Researcher: Which surface of the target does the binder cover?

Modeller: The target is UDP-glycosyltransferase 83A1 from a flowering plant, possibly just one domain of it. The binder, a 77-residue minibinder, covers an exposed strand edge and the helix surface beside it. All structures and outcomes here are computed, so experiments might show something different.

Researcher: The target sequence is MSRPHLLVIPYPAQGHVMPLMELSHNLVDRGFKITFVNTEVTHKRVVASSSNMADYEEFIHLVSIPDGMQAGEDHNQHGKLIDSMLKVMPGHLENLIKKINESNSGHDRITCVIADEHLGWALEVAEKMSIPRAAFWPASTVLMALAFHIPKLIVDGIITAEGKVV

The starting binder is GVIVLVLPPEEYRELAEELAEKHGAEAGIEYDEDEGVLHFILYDPDDDDDDDDDFDFEEFVDALADVLKEIVAASAN

Predicted complex (target, then binder):
């Protein structure tokens, strides 16, 4: 049975990775397969902390791409990390999607990208490749009540990250 | 809590609106015509005795999965 294939990419922080992974497991239960994309640093942490790798092997494929930071750099400097990610990761993501889409006679084609709302560049890659897209945001109760009425903040953030008109 | 915003390609916005009506606001789904975006919002309960979190999460994920499958199926043609 062919499962529709989602590419899922979180912002590389614990409070973003784990909720998106939980959503991913629940989407697998509803008939999806998933390529879950982390930075190399986060990928090692997820693999090292996971006790049930069998589920990952069949319907959730853990994949890493470089964030552009050099060995020995402090990944906890979030401004520097975000700038480095923006510089190098769009090209890596595009190449990953092309490789997947060309593989297995096209049977593994990525049919939707779910990206953290902090990663507007990832949503832009999906748009460029004509792939349906969704933004993901783990949020507190107070912010959740406001977010029902402020979707433009996220859309404006995506437009501003594309940056060309300003 | 969890927010998902589905950004359908322009040619599928009418389908997205129909899917939002199908699932209704009780599943936390609304179509924003001005932005062309589907909102999926899962609220955290703020009461101490309401244990519907698992049910609300299941309904949220069921609706999200259905919408994603329909958009994927439409784009395959």

How do they fit together?

Modeller: The binder's first strand pairs with the target's, with backbone hydrogen bonds from binder Gly1, Ile3, Leu5 and Leu7 to target Ala139, Trp137, Ala135 and Arg133, respectively. The binder's second helix lies over target Leu23, Asn26, Arg30 and Phe32.

Researcher: What does V6I, in the binder's first strand, do in the opening round?

Modeller: Computed binding goes up, and this becomes the current lead. Val6 only grazes target Arg133 and Ala134, whereas Ile6 rests against Arg133 and hydrogen-bonds to it backbone to backbone. The binder repositions, with its strand pairing offset by one residue. Binder Val2 also gains target Met144, and binder Leu64 gains target Leu27. Since either side chain allows a backbone bond, the benefit probably comes from the new seating as a whole.

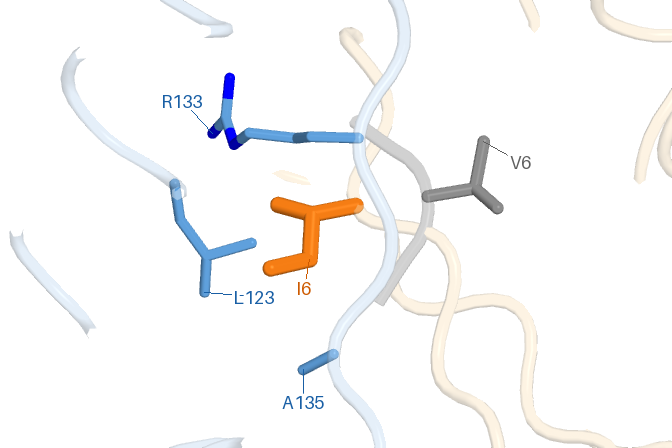
V6I near target Leu123, Arg133 and Ala135, with the old binder laid onto the new pose, the old side chain gray, the new one orange and target residues blue. In every panel, a dashed line is a polar contact in that particular model; the text follows the consensus of the predictions, so the two can differ.

Researcher: What about K69E, in the second helix?

Modeller: Predicted binding is essentially unchanged, so Lys69 stays. The lysine hydrogen-bonds to the backbone of target Arg30 and leans on Phe32. Glutamate keeps only the Phe32 contact, which suggests that the hydrogen bond is dispensable.

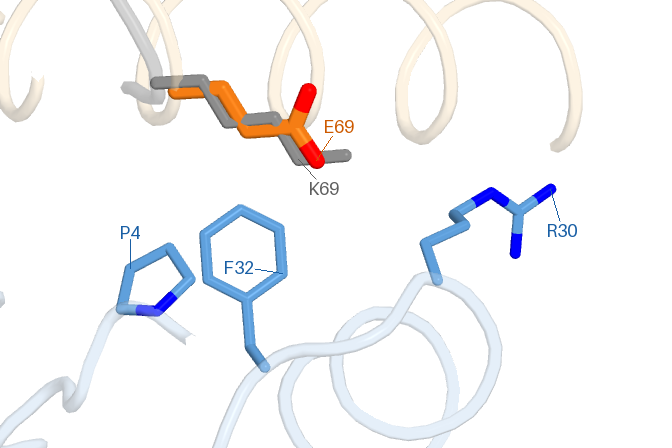
K69E with target Pro4, Arg30 and Phe32.

Researcher: And E58L, in the same helix?

Modeller: It ranks level with the current lead and is not kept. Glu58 forms a salt bridge with target Arg30, while leucine merely brushes Arg30 and Asn26. Binder Phe57 also loses its contact with Asn26. Binder Asp62 pairs with Arg30 too, which may explain why the loss is tolerated.

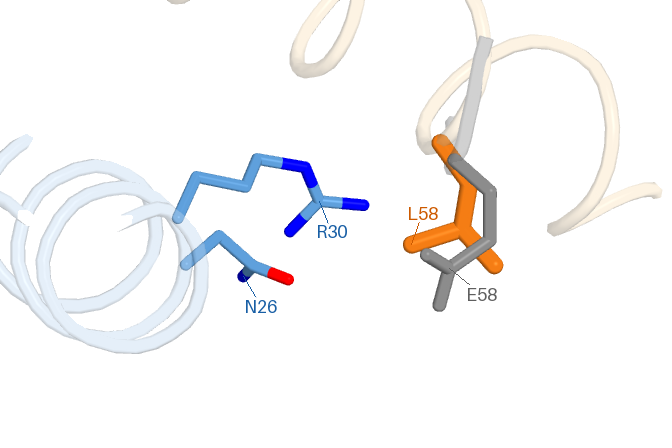
E58L beside target Asn26 and Arg30.

Researcher: How does G1E fare, at the tip of the first strand?

Modeller: It is predicted to bind far worse, so it is dropped. Gly1 lightly touches target Trp137, Pro138 and Ala139, whereas glutamate lies against Ser140 and the binder moves. The backbone bond to Trp137 passes from binder Val2 back to Ile3, Val2 trades target Met144 for Phe136, and Ile3 does the reverse. A charge here may disfavor the pairing that came with Ile6.

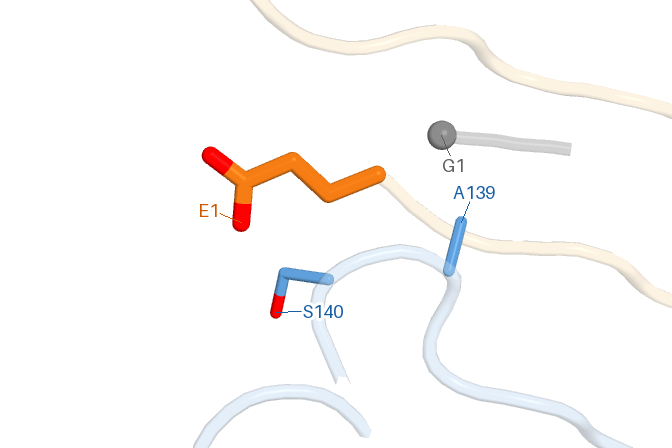
G1E near target Ala139 and Ser140, with the old binder laid onto the new pose.

Researcher: What happens with D44N, in the third strand?

Modeller: Computed binding holds steady, and Asp44 stays. Both residues make a hydrogen bond involving the backbone with target Thr141, so the negative charge seems unnecessary for it.

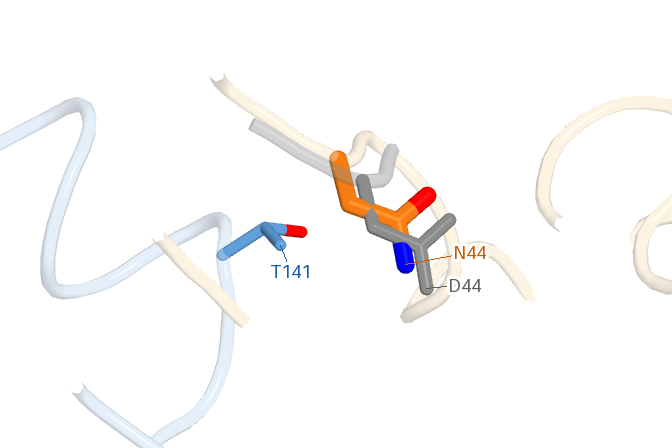
D44N next to target Thr141.

Researcher: What does G1K do?

Modeller: Computed binding goes down sharply, and the change is discarded. Where glycine skims target Trp137 through Ala139, lysine skims Pro138 through Thr141 and Met144 without settling against any of them. The binder is displaced, losing the contacts of its Val2 with target Met144 and its Leu64 with target Leu27. Both charges fare badly, so the trouble is unlikely to be the sign of the charge.

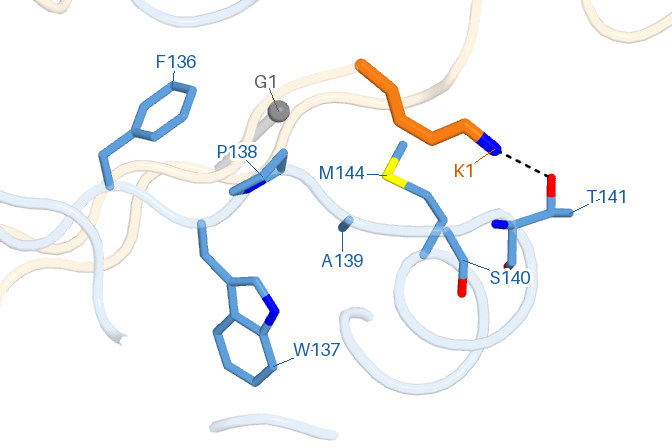
G1K among target Phe136, Trp137, Pro138, Ala139, Ser140, Thr141 and Met144.

Researcher: And G1M?

Modeller: This change is predicted to improve binding, and it joins Ile6 in the current lead. In place of glycine's glancing contacts, methionine nestles against target Pro19, Leu23 and Phe136. Binder Val2 also gains side-chain contact with target Trp137. A flexible, nonpolar side chain appears to suit this hydrophobic patch. Glycine has nothing to reach it with, and glutamate or lysine would pay a price for burying a charge there.

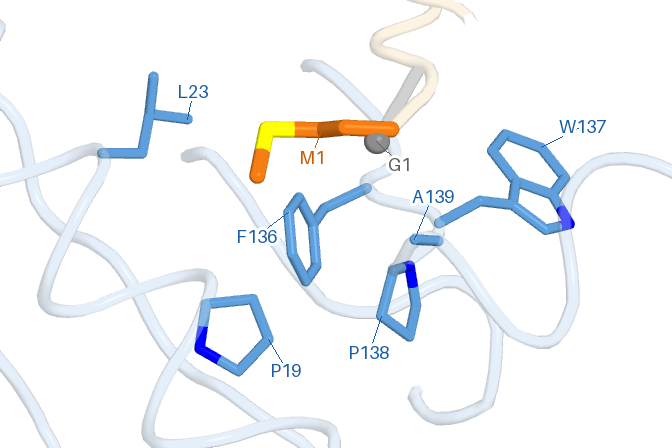
G1M with target Pro19, Leu23, Phe136, Trp137, Pro138 and Ala139.

Researcher: In the second helix, how does F57Y compare?

Modeller: It ranks neither higher nor lower, so Phe57 remains. Phenylalanine lies against target Glu22 and Asn26. Tyrosine keeps only Asn26, and the binder's placement changes. The added hydroxyl brings no evident benefit.

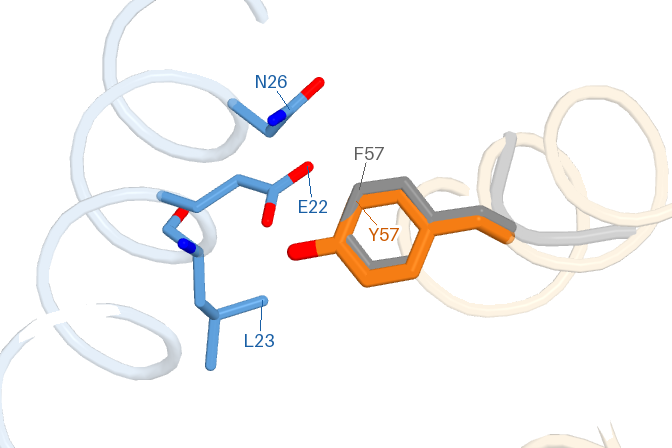
F57Y beside target Glu22, Leu23 and Asn26.

Researcher: What about V2S, in the first strand?

Modeller: The design is predicted to bind about as well as before, and Val2 stays. Serine gives up valine's side-chain contact with target Trp137 but keeps the backbone hydrogen bond to it. That bond may be this position's main contribution.

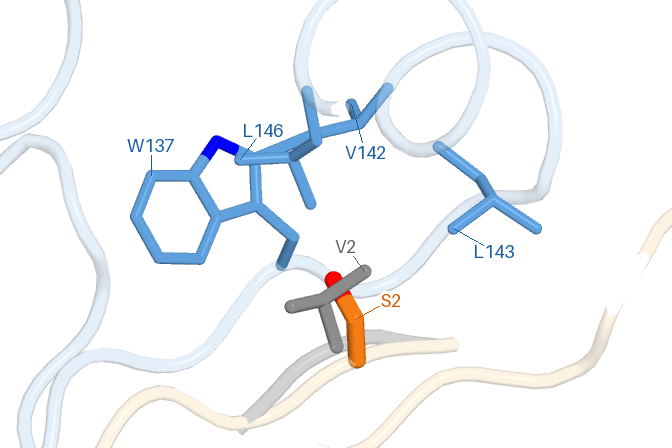
V2S near target Trp137, Val142, Leu143 and Leu146.

Researcher: What comes of E30H, in the binder's second strand?

Modeller: There is no real change in computed binding, and it is not adopted. Binder Glu30 is only just in reach of target His149, and histidine makes no lasting contact with the target, so little seems to be at stake.

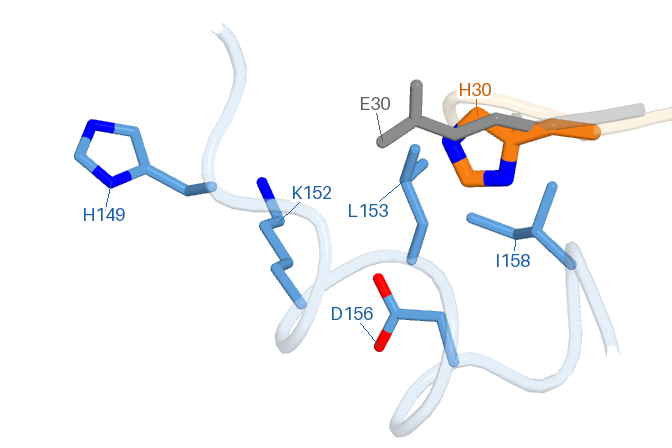
E30H with target His149, Lys152, Leu153, Asp156 and Ile158.

Researcher: And D46N, in the loop after the third strand?

Modeller: The ranking stays where it is, as does the current lead. Neither aspartate nor asparagine engages the target consistently, which fits the lack of effect.

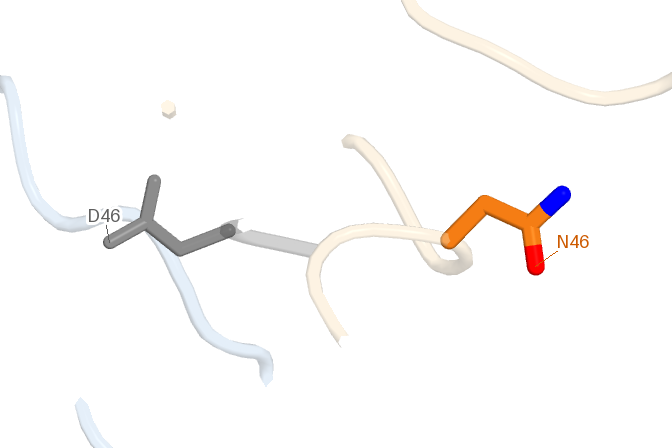
D46N with the old binder laid onto the new pose and no target residue close enough to draw.

Researcher: What does G28I do in the second strand?

Modeller: Computed binding hardly moves, so Gly28 is retained. Glycine has no regular partner on the target, while isoleucine reaches target His149. An extra contact at the margin of the site apparently adds little.

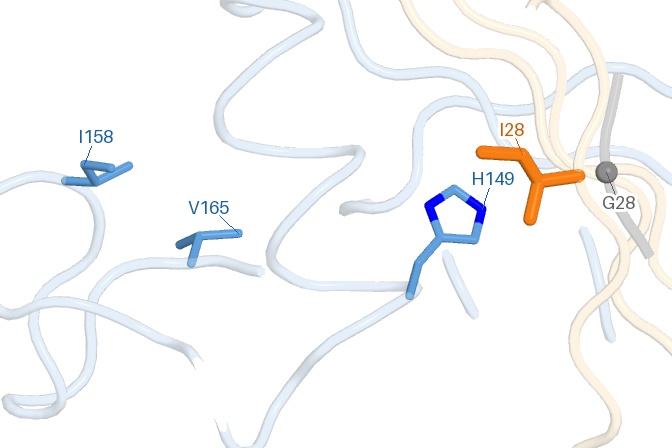
G28I near target His149, Ile158 and Val165.

Researcher: How about V4A, in the middle of the first strand?

Modeller: It is predicted to impair binding, and Val4 stays. Alanine keeps both the backbone bond to target Ala135 and the contact with Trp137. The losses come in the binder's second helix, where Leu64 and Leu68 part from target Leu27, and Ser75 from target Pro132. Valine is bulkier and favors strands more than alanine does, so it may steady the arrangement that holds the helix in place.

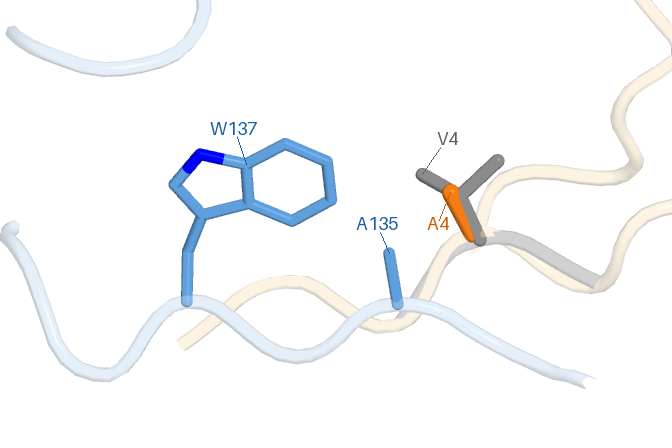
V4A against target Ala135 and Trp137.

Researcher: In the loop, what does D46E do?

Modeller: It leaves predicted binding much as it is and is not carried forward. The longer glutamate reaches target Ser140, whereas aspartate has no persistent contact. With asparagine also neutral, this position seems to matter little.

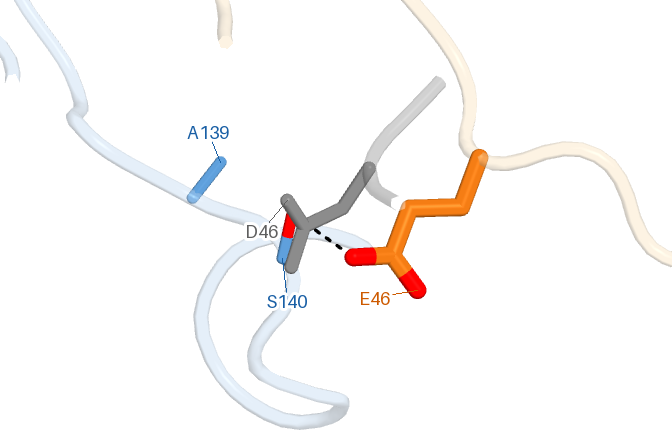
D46E beside target Ala139 and Ser140.

Researcher: What about Y43P, in the third strand?

Modeller: It ranks far lower and is set aside. Tyr43 has no stable target contact in the current lead, and neither does proline, yet the binder reseats. Binder Leu64 and Leu68 lose target Leu27, and binder Ser75 loses target Pro132. Leu68 meets target Leu6 and Cys112 instead, and binder Asp44 hydrogen-bonds to the backbone of target Ser140. Proline lacks a backbone amide hydrogen and fits strands poorly, so it probably distorts the binder's own sheet.

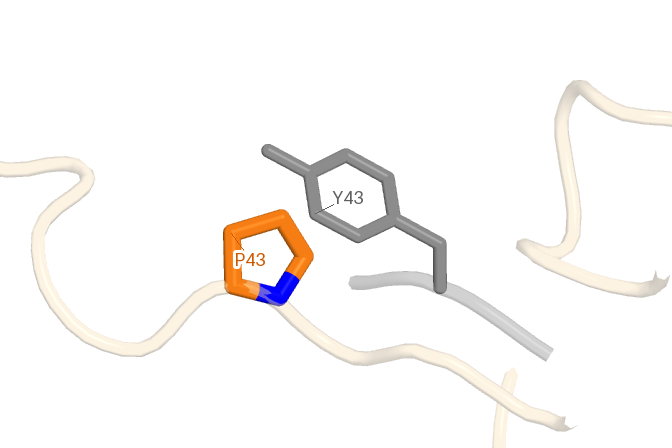
Y43P with the old binder laid onto the new pose and no target residue near enough to show.

Researcher: And V37L, in the same strand?

Modeller: Computed binding is effectively the same, so Val37 remains. Valine and leucine both make only a fleeting approach to target Arg133, and the extra carbon gains no new partner.

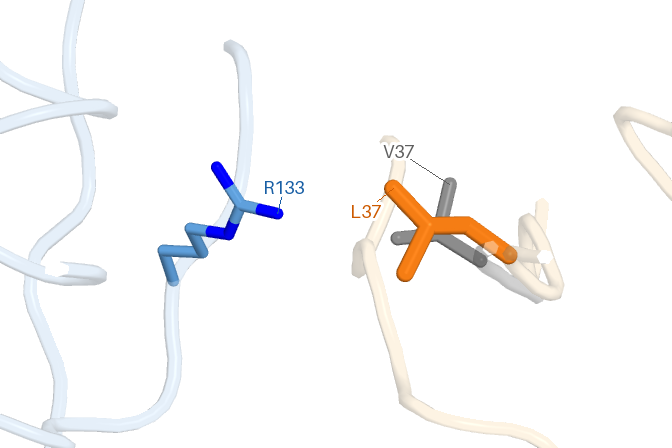
V37L near target Arg133.

Researcher: Which design comes out best overall?

Modeller: The one carrying V6I and G1M. It is predicted to bind far better than the starting binder, and its interface is modelled with confidence.

Its sequence is MVIVLILPPEEYRELAEELAEKHGAEAGIEYDEDEGVLHFILYDPDDDDDDDDDFDFEEFVDALADVLKEIVAASAN

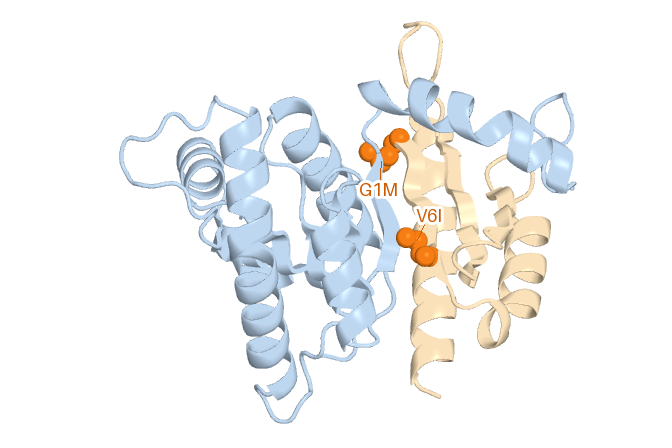
The whole final complex, with the target pale blue, the binder pale orange and the side chains that differ from the start as orange spheres.

Researcher: So what does this target want from a binder?

Modeller: The predictions favor a strand paired along the target's exposed edge, with binder Val2, Val4 and Ile6 hydrogen-bonded through the backbone to target Trp137, Ala135 and Arg133. Position 1 does best with nonpolar methionine, reaching target Pro19, Leu23 and Phe136. Branched hydrophobic side chains suit positions 4 and 6, with valine ahead of alanine at the former and isoleucine ahead of valine at the latter. Position 2 also accepts serine.

In the second helix, the favored design places Leu64 and Leu68 against target Leu27, with Leu23 and Phe32 alongside. Contact with Leu27 recedes in several lower-ranking designs, so it looks worth preserving, although neither binder leucine is varied directly. The helix's polar contacts with target Arg30 appear more forgiving, at least when Glu58 or Lys69 is changed alone, and added marginal contacts from positions 28 and 46 bring no predicted gain. The changes to avoid are a charged side chain at position 1, trimming position 4 to alanine, and proline in the strand at position 43, even though that position does not touch the target.